Antibody Fv design against a GatB/YqeY domain-containing protein

The target is a GatB/YqeY domain-containing protein from an unclassified member of the Parcubacteria group. Its site is mostly helical, mixes charged and nonpolar side chains, and includes both ends of the chain.

Target sequence: MSLKQKIQEDLNSALKARENLKRVVLSSLLSAIHNKEIEKRTIQKLQEAAELTDEEIIKVIQTEIKKRKQAIELYEKGNRPELAKKEKEEMDILLKYILI

Starting antibody Fv: VH: EVQLQQSGPELVQPGASVKISCKTSGYSSEEYNLHWVKQSHGKSLEWIGGILPGIEITSYKQSFKDKATLTVDKSSSTAYMELNSLTSEDSAVYYCATVLFRYWGQGTLVTVSA VL: DILLTQSPAILSVSPGERVSFSCRASQSMSKYLHWFQQRINGSPRLLIEYTSFLRSGIPSRFSGSGSGTDFTLTINSVESEDIADYYCQQVNFTPATFGSGTKLEIK

In silico complex, binder last:
Amino acid sequence: MSLKQKIQEDLNSALKARENLKRVVLSSLLSAIHNKEIEKRTIQKLQEAAELTDEEIIKVIQTEIKKRKQAIELYEKGNRPELAKKEKEEMDILLKYILI
Amino acid sequence: EVQLQQSGPELVQPGASVKISCKTSGYSSEEYNLHWVKQSHGKSLEWIGGILPGIEITSYKQSFKDKATLTVDKSSSTAYMELNSLTSEDSAVYYCATVLFRYWGQGTLVTVSA
Amino acid sequence: DILLTQSPAILSVSPGERVSFSCRASQSMSKYLHWFQQRINGSPRLLIEYTSFLRSGIPSRFSGSGSGTDFTLTINSVESEDIADYYCQQVNFTPATFGSGTKLEIK
């Protein structure tokens, strides 16, 4: 089982449990993984889709975490703690896959 | 091939500090994302914390927040864990591991003299 | 923290026998459970990820199963090189926790 498959299983579970924030975050993550797979296929000149390794998926997850961390800093500087809290909740969902 | 090489065994006195290193090689990314794990003699493994230096995130198990400090020197591909205010309960083998736990260092024995 | 209880503490079997290691979680969880082997003087070695997925390079005699609170590692036909301690690990709840361990001895 790949990390991508585990993320997909968690998305499916979030859909069934009506965990809306988790669903949105994991759907966005899978889209980012897909986009990176397209990029990998192009760079490596493969005729078919190139799946990311789990290490490459970790890299995508870190990029998505970094985006939320930067947003938190901006919202805190702008005195918008409610928006910073939402971004932190999203970041924590992603962190589950790499810092437990 | 991913390899994690840890510093050698330490014999230290109570109240002192120790700094354990974990040098990585063959890791496929520039990331030095690592977990640290404690194993007391005859006991199971205990997660201490983890570090993601590329995005500047460090996380600790609550019981280790005042005990351990995790750092990375990217120029030398070396991660460090510092343990402060050592007691006999800190005597253990300490491991570094990659974030998926697929690769582990050889362990560093820390012995705190009674 | 999630308690993982492994039983028995020691398994003693003959070469070629089938052996099963039990790991019980203190509360129900998804399949975020891993199995490790640790030989004497060795580092932990990841055998099985996510309950049942065998790591690359691990012999096919190893398998894993379970759900909820009860998880099992099985060696279909034990070999002398399998002498080791075996640990389960959950990564479903923060912080990650390891089981108490089961020692495998070969007669």
């Amino acid at each position: 089982m790949s990390l991508k498959q585990k993320i997909q299983e968690d998305l499916n579970s979030a859909l069934k449990a009506r965990e809306n924030l988790k669903r949105v975050v994991l759907s966005s993550l899978l889209s980012a993984i897909h986009n990176k797979e397209i990029e990998k296929r192009t760079i490596q000149k493969l005729q078919e889709a190139a799946e990311l390794t789990d290490e490459e998926i970790i890299k995508v997850i870190q990029t998505e975490i970094k985006k939320r961390k930067q947003a938190i800093e901006l919202y805190e500087k702008g005195n918008r703690p409610e928006l910073a809290k939402k971004e932190k909740e999203e970041m924590d969902i992603l962190l589950k896959y790499i810092l437990i | 091939e991913v390899q994690l090489q840890q510093s050698g065994p330490e014999l230290v006195q109570p109240g002192a500090s120790v700094k354990i290193s974990c040098k990585t090689s063959g890791y496929s990314s520039e990331e030095y994302n690592l977990h640290w794990v404690k194993q007391s003699h005859g006991k199971s493994l205990e997660w201490i914390g983890g570090i993601l230096p590329g995005i500047e995130i460090t996380s600790y198990k609550q019981s280790f927040k005042d005990k351990a400090t995790l750092t990375v020197d990217k120029s030398s591909s070396t991660a460090y864990m510092e343990l402060n205010s050592l007691t006999s309960e800190d005597s253990a083998v300490y491991y570094c591991a990659t974030v998926l736990f697929r690769y582990w260092g050889q362990g560093t024995l820390v012995t705190v003299s009674a | 923290d999630i308690l993982l209880t492994q039983s028995p503490a020691i398994l003693s079997v003959s070469p070629g026998e089938r052996v099963s290691f039990s790991c019980r979680a203190s509360q129900s969880m998804s399949k975020y459970l891993h199995w490790f082997q640790q030989r004497i003087n060795g580092s932990p070695r990841l055998l099985i990820e996510y309950t049942s997925f065998l790591r690359s390079g691990i012999p096919s005699r190893f398998s894993g199963s379970g759900s909820g609170t009860d998880f099992t590692l099985t060696i279909n036909s034990v070999e002398s090189e399998d002498i080791a301690d075996y640990y389960c690990q959950q990564v479903n709840f923060t912080p990650a926790t390891f089981g108490s361990g089961t020692k495998l001895e070969i007669k």

Binder residues carry H: for the heavy chain or L: for the light chain, and target residues have no prefix. Numbering is sequential along each chain, not an antibody scheme. All structures and outcomes here come from computational prediction, and none has been measured.

At the start, CDR-H2 lies against the target's Gln62 to Lys69 stretch and its Leu95, Ile98 and Leu99, while CDR-H3 meets Asp54 and Ile58. The light chain reaches Met1, Lys6, Asp10, Lys96 and Ile100. Each design is made from the current lead and compared with it, beginning with the starting Fv.

1. The H:N33D + H:L52D variant is predicted to be a far weaker binder than the starting Fv. In the lead, H:Asn33 hydrogen-bonds to Gln62 and H:Leu52 rests against Ile98 and Leu99. The variant cannot be placed reliably on the target, so its contacts are unknown. Burying carboxylates beside a nonpolar patch is probably costly, though neither change is tested alone. Both are dropped.

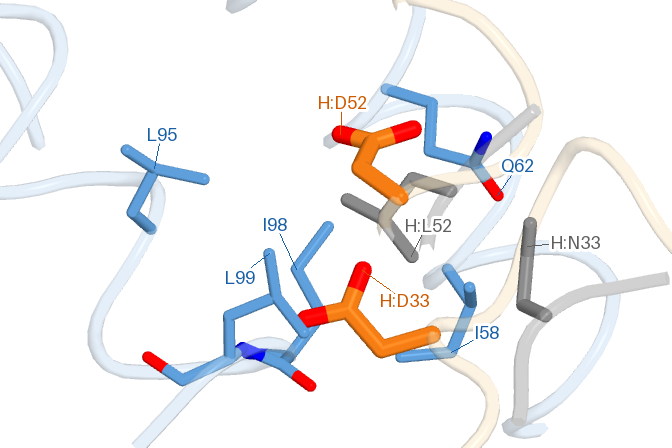
H:N33D + H:L52D overlaid on the earlier pose near Gln62, Ile98 and Leu99, with old side chains gray, new ones orange and target residues blue. The close-ups each come from a single predicted structure, whose polar contacts are dashed; the text counts only contacts that most of the models share.

2. With L:Y50F + L:F53I introduced, predicted affinity holds about steady. In CDR-L2, L:Tyr50 touches Met1 and Lys6, whereas phenylalanine keeps only Lys6. Isoleucine takes over the contact of L:Phe53 with Met1. Some packing on Asp10 and Ile100 disappears elsewhere without evident cost, and the lead stays as it is.

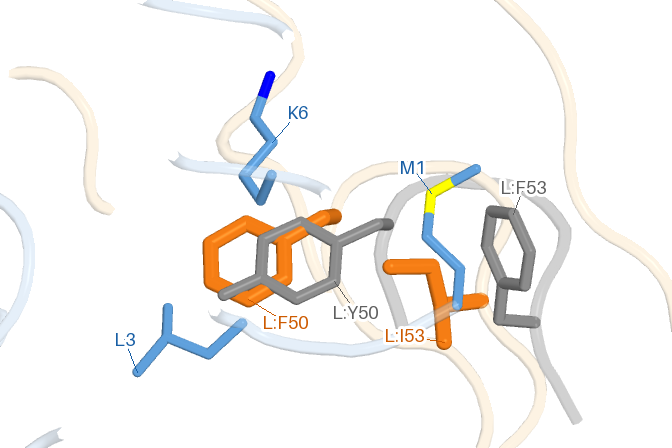
L:Y50F + L:F53I beside Met1, Leu3 and Lys6.

3. H:E30T + H:N33A appears beneficial to predicted binding. In CDR-H1, H:Ala33 gives up the asparagine's hydrogen bond to Gln62 and only grazes Gln62, Ile98 and Leu99. Nearby, the H:Glu31 backbone now bonds to Gln62 and H:Tyr32 settles against Ile58 and Lys59, although L:Thr94 leaves Ile100. Neither H:Glu30 nor H:Thr30 makes a lasting contact. Smaller side chains may let the loop sit closer, but the credit cannot be divided. The pair joins the current lead.

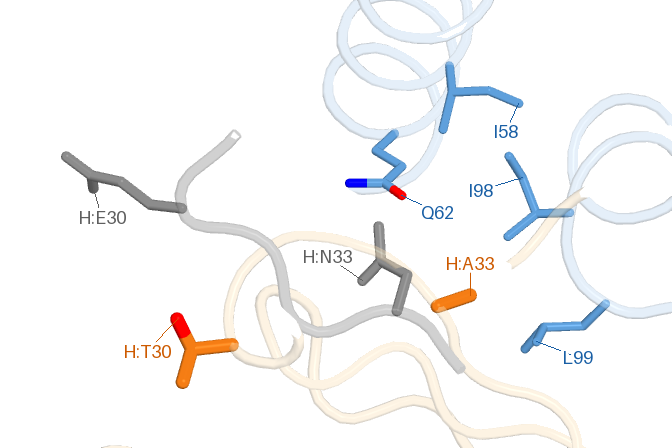
H:E30T + H:N33A with Ile58, Gln62, Ile98 and Leu99.

4. Under the L:F53I variant, interaction with the target is expected to be essentially unaffected. The phenylalanine lies on Met1, while isoleucine merely brushes Ser2. Heavy-chain contacts form with Glu55 and Met91, as hydrogen bonds to Lys69 and Asp10 and packing on Gln62 are lost. Together with design 2, this suggests that the aromatic ring is dispensable here. The change is not kept.

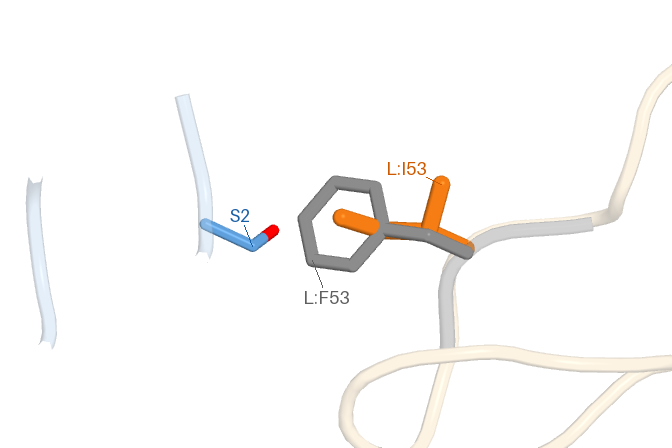
L:F53I near Ser2, with the earlier binder overlaid on the new pose.

5. For the binder carrying H:E31D + L:A96V, predicted association is favored over the current lead. The shorter H:Asp31 preserves both the salt bridge to Lys59 and the backbone hydrogen bond to Gln62. In CDR-L3, L:Ala96 sits against Ile100, whereas valine only skims Leu99. These contacts do not explain the gain, and both changes are carried forward.

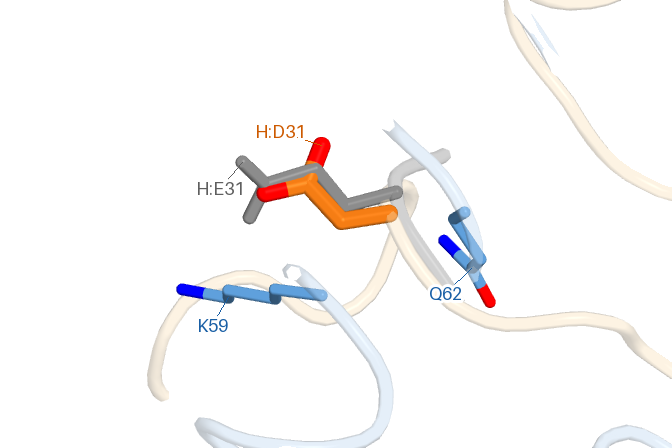
H:E31D beside Lys59 and Gln62.

6. The H:S28D + L:Y32N variant is modelled as a much weaker binder than the current lead. H:Ser28 hydrogen-bonds to Lys59, which aspartate hardly reaches. In CDR-L1, L:Tyr32 lies along Lys6 and bonds to Asp10; asparagine bonds to both but loses the packing. The pose shifts, and H:Tyr32 parts from Glu55 and Lys59. Polar contacts may be a poor substitute for the ring, although either change could be responsible. Neither is retained.

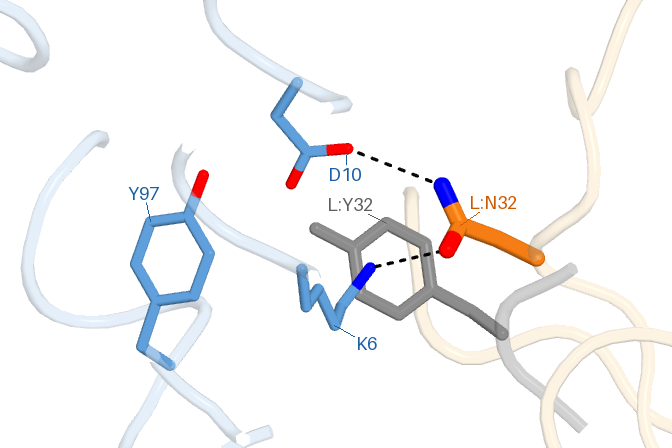
L:Y32N with Lys6, Asp10 and Tyr97.

7. With H:I55F + L:F53M introduced, computed affinity falls sharply. H:Ile55 in CDR-H2 fits against Gln62, Ile65 and Lys66. Phenylalanine trades the packing on Gln62 for Lys69 and keeps its own backbone bond to that lysine, but H:Glu56 loses its equivalent bond. L:Met53 has only glancing contact with Met1 and Ser2, where the ring rested on Met1. The helix may suit a branched aliphatic residue better, but that change is not isolated. The lead stands.

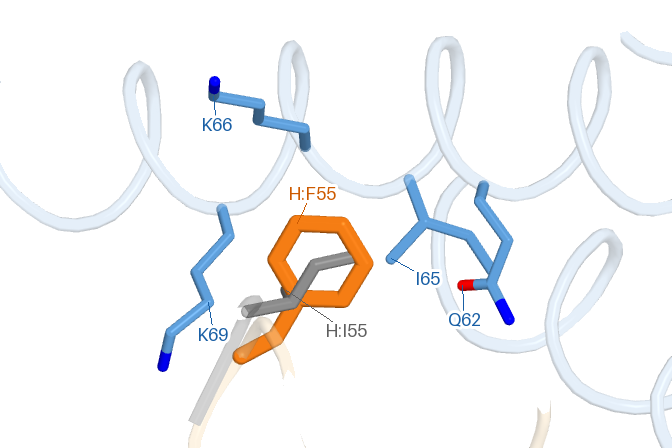
H:I55F among Gln62, Ile65, Lys66 and Lys69.

8. H:S59L + L:V91H appears strongly detrimental to modelled binding. Leucine in CDR-H2 adds Leu99 to the serine's contact with Ile100, and histidine in CDR-L3 meets Ile100 where valine met Leu99. The pose moves, separating H:Leu100 from Ile58 and Leu99, and H:Ile57 from Lys69. Extra bulk around the target's C-terminus plausibly displaces this packing. Both changes are discarded.

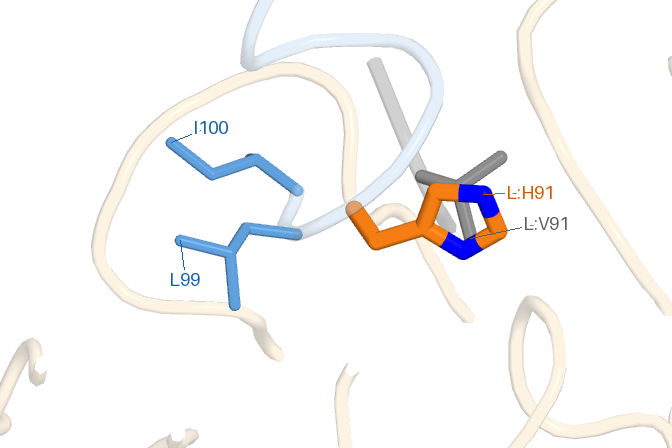
L:V91H next to Leu99 and Ile100.

9. Under the H:V99Q variant, interaction is predicted to be heavily disfavored. H:Val99 in CDR-H3 leans on Glu55, while glutamine reaches Ile58 and Ile98 and hydrogen-bonds to the Ile98 backbone. New packing forms on Ile100, but H:Leu100 loses Ile98 and Leu99, and H:Phe101 loses Leu99. The longer polar side chain seems to cost its neighbors more than its hydrogen bond repays, and valine stays.

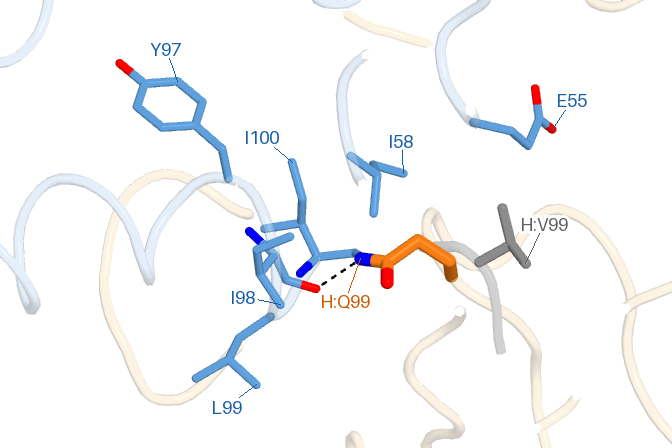
H:V99Q with Glu55, Ile58 and Tyr97 through Ile100.

10. For the binder carrying H:L100F, computed association is favored over the current lead. This CDR-H3 leucine contacts Ile58, Ile98 and Leu99; phenylalanine contacts Ile58, Ile98 and Ile100 in a shifted pose. Leu99 now rests on H:Ala33, and its backbone hydrogen-bonds to H:His35. The backbone bond to Gln62 passes from H:Asp31 to H:Thr30, while H:Tyr32 loses packing on Glu55 and Lys59. The larger ring probably fills the space among the isoleucines better. This design becomes the current lead.

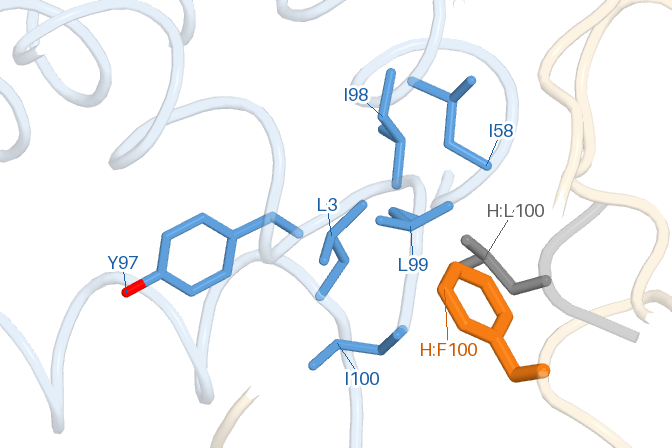
H:L100F with Leu3, Ile58 and Tyr97 through Ile100.

11. The H:L52H + L:N92T variant is expected to bind far more weakly than the current lead. Histidine keeps the leucine's contact with Ile98 but not Leu99, and threonine in CDR-L3 loses the asparagine's hydrogen bond to Lys96. Despite gains elsewhere, H:His35 and H:Ser59 stop packing against Leu99, and H:Phe100 leaves Ile98. As in design 1, a polar replacement for H:Leu52 may suit this patch poorly, though both designs include another change. The pair is dropped.

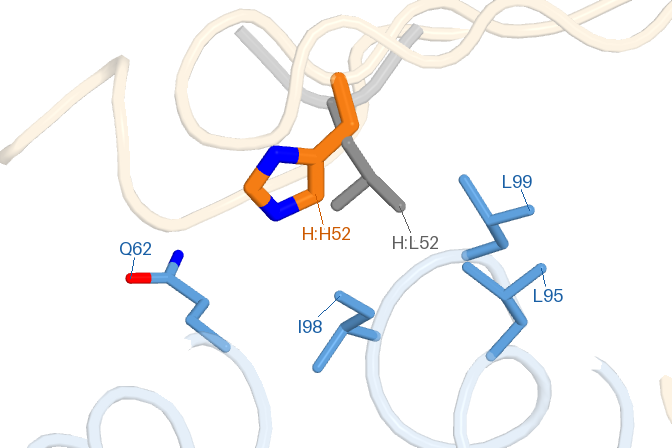
H:L52H near Gln62, Leu95, Ile98 and Leu99.

12. With H:G50F introduced, predicted affinity drops steeply. H:Gly50 in CDR-H2 scarcely meets Leu99, whereas phenylalanine presses against Leu95 and Leu99. In exchange, Leu99 loses its packing with H:Ala33 and H:Leu52 and its backbone bond to H:His35. Glycine likely leaves room for Leu99 to seat, so even a nonpolar addition can get in the way. The lead keeps glycine.

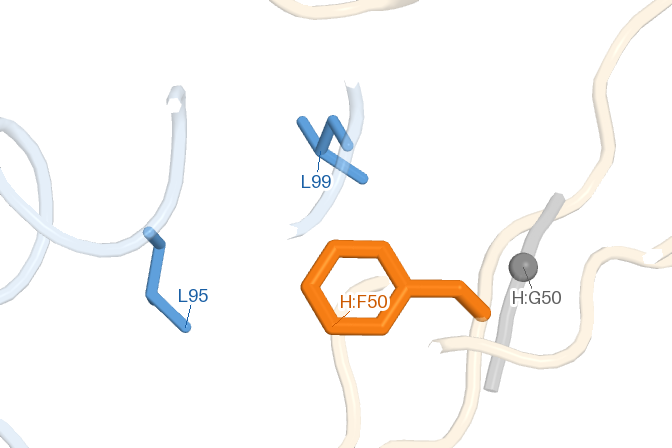
H:G50F beside Leu95 and Leu99.

13. H:D31W appears largely inconsequential for predicted binding. The aspartate's salt bridge to Lys59 gives way to tryptophan lying across Glu55, Lys59 and Gln62. H:Ser28 gains a hydrogen bond to Glu55, and H:Thr30 loses its backbone bond to Gln62. Broad contact with these long side chains may roughly offset the lost charge pair. Aspartate remains in the lead.

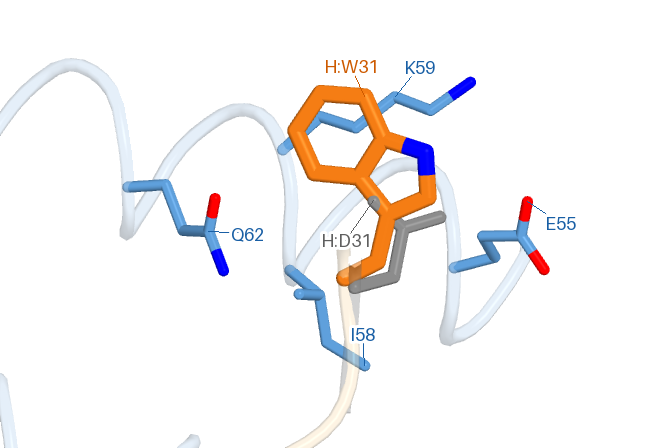
H:D31W with Glu55, Ile58, Lys59 and Gln62.

14. Under the H:F100N + L:Y32F variant, modelled interaction is strongly disfavored. Asparagine finds no stable partner where H:Phe100 engaged Ile58, Ile98 and Ile100. L:Phe32 still touches Lys6 and Asp10, but it leaves Lys96 and has no hydroxyl to bond to Asp10. Losing the hydrophobic anchor probably matters, in keeping with design 10, and the missing hydroxyl may add to the cost. Neither change is kept.

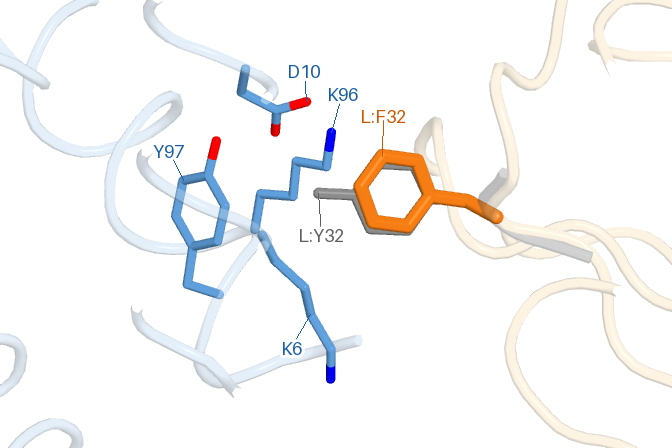
L:Y32F with Lys6, Asp10, Lys96 and Tyr97.

15. For the binder carrying L:Y32L + L:T94L, predicted association is greatly disfavored relative to the current lead. L:Leu32 retains only Lys6, giving up the tyrosine's contacts with Asp10 and Lys96. L:Leu94 in CDR-L3 touches Ile100 as threonine does. Elsewhere, L:Tyr50 lets go of Lys6 and H:Phe100 of Ile98. Leucine seems a poor match for the charged patch around Asp10, though both changes may contribute. The lead is unchanged.

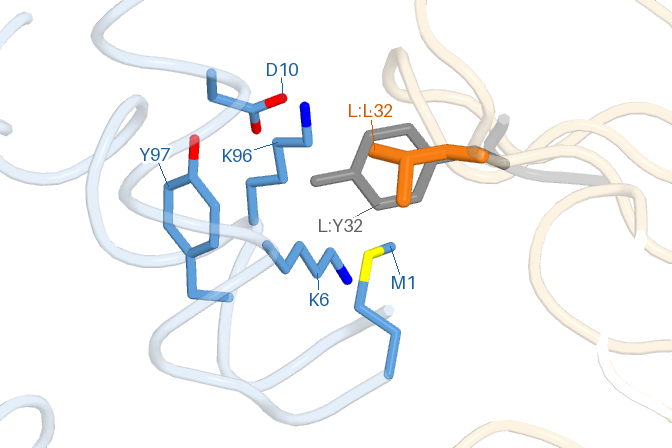
L:Y32L near Met1, Lys6, Asp10 and Lys96.

16. The L:T94M variant is computed to be a weaker binder than the current lead. Threonine and methionine both contact Ile100, so the visible losses lie elsewhere: H:Ser59 leaves Leu99, L:Tyr32 leaves Lys96, and L:Tyr50 no longer hydrogen-bonds to Lys6. A longer side chain may nudge the target out of position, which would also fit design 15. Threonine is retained.

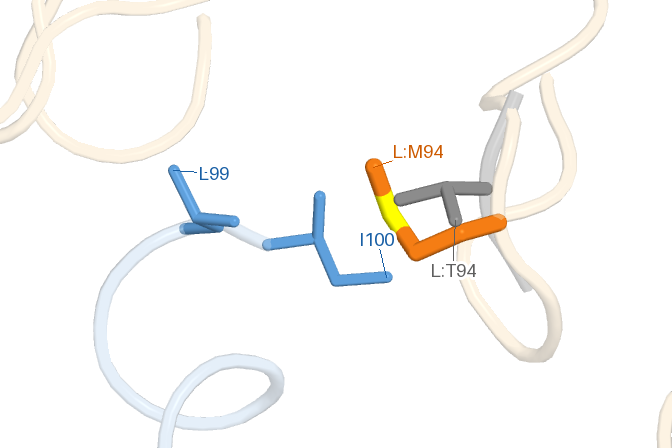
L:T94M beside Leu99 and Ile100.

17. With H:G54F + L:Y32F introduced, expected affinity falls a long way. H:Gly54 in CDR-H2 just grazes Gln62 and Lys66; phenylalanine lies against Gln62, which loses its bond to the H:Thr30 backbone. L:Phe32 keeps packing with Asp10 and Lys96 but loses Lys6 and the Asp10 hydrogen bond. Crowding at Gln62, the absent hydroxyl or both could explain the result. The changes are dropped.

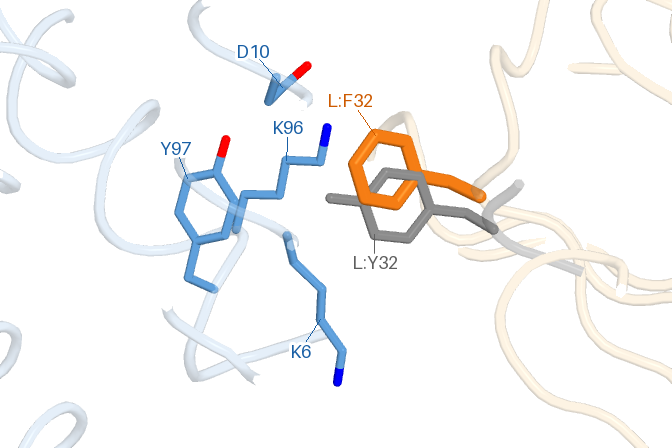
L:Y32F alongside Lys6, Asp10, Lys96 and Tyr97.

The best design overall is design 10, which carries H:E30T + H:E31D + H:N33A + H:L100F + L:A96V and is predicted to bind far better than the starting Fv.

Final sequence: VH: EVQLQQSGPELVQPGASVKISCKTSGYSSTDYALHWVKQSHGKSLEWIGGILPGIEITSYKQSFKDKATLTVDKSSSTAYMELNSLTSEDSAVYYCATVFFRYWGQGTLVTVSA VL: DILLTQSPAILSVSPGERVSFSCRASQSMSKYLHWFQQRINGSPRLLIEYTSFLRSGIPSRFSGSGSGTDFTLTINSVESEDIADYYCQQVNFTPVTFGSGTKLEIK

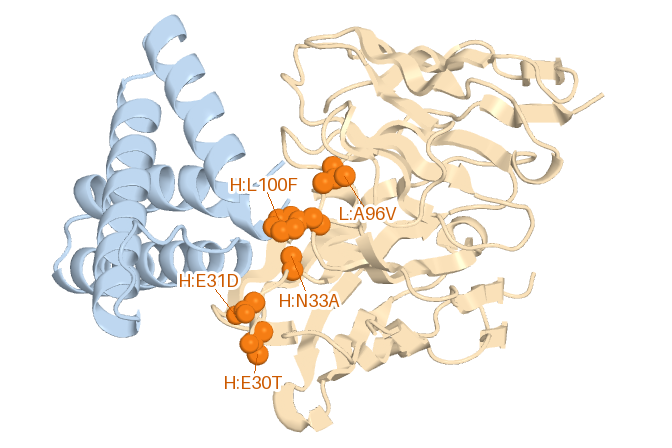
The whole final complex, with the target pale blue, the binder pale orange and side chains that differ from the start as orange spheres.

The predictions favor a close nonpolar fit around the target's Ile58, Ile98, Leu99 and Ile100. H:Phe100 supplies an aromatic anchor among the isoleucines and is the only improvement traced to a single change. Leu99 is held by the small H:Ala33, the aliphatic H:Leu52, H:Ser59 and a hydrogen bond from H:His35, while the compact L:Val91, L:Thr94 and L:Val96 surround Ile100.

Around that core, the favored design pairs packing with polar contacts. L:Tyr32 offers a ring to Lys6 and Lys96 and a hydroxyl to Asp10; every design replacing it fares far worse, though always with a second change. H:Ile55 lies along the Gln62 to Lys69 helix, L:Asn92 bonds to Lys96, and H:Asp31 pairs with Lys59. The edges allow some freedom, accepting tryptophan for H:Asp31 or isoleucine for L:Phe53.

The predictions argue against polar replacements for H:Leu52, H:Val99 and H:Phe100, and against bulky ones for H:Gly50 and L:Thr94. Paired changes suggest similar caution about bulk at H:Gly54, H:Ile55, H:Ser59 and L:Val91. Above all, they disfavor gaining a local contact at the expense of the packing around the target's C-terminus.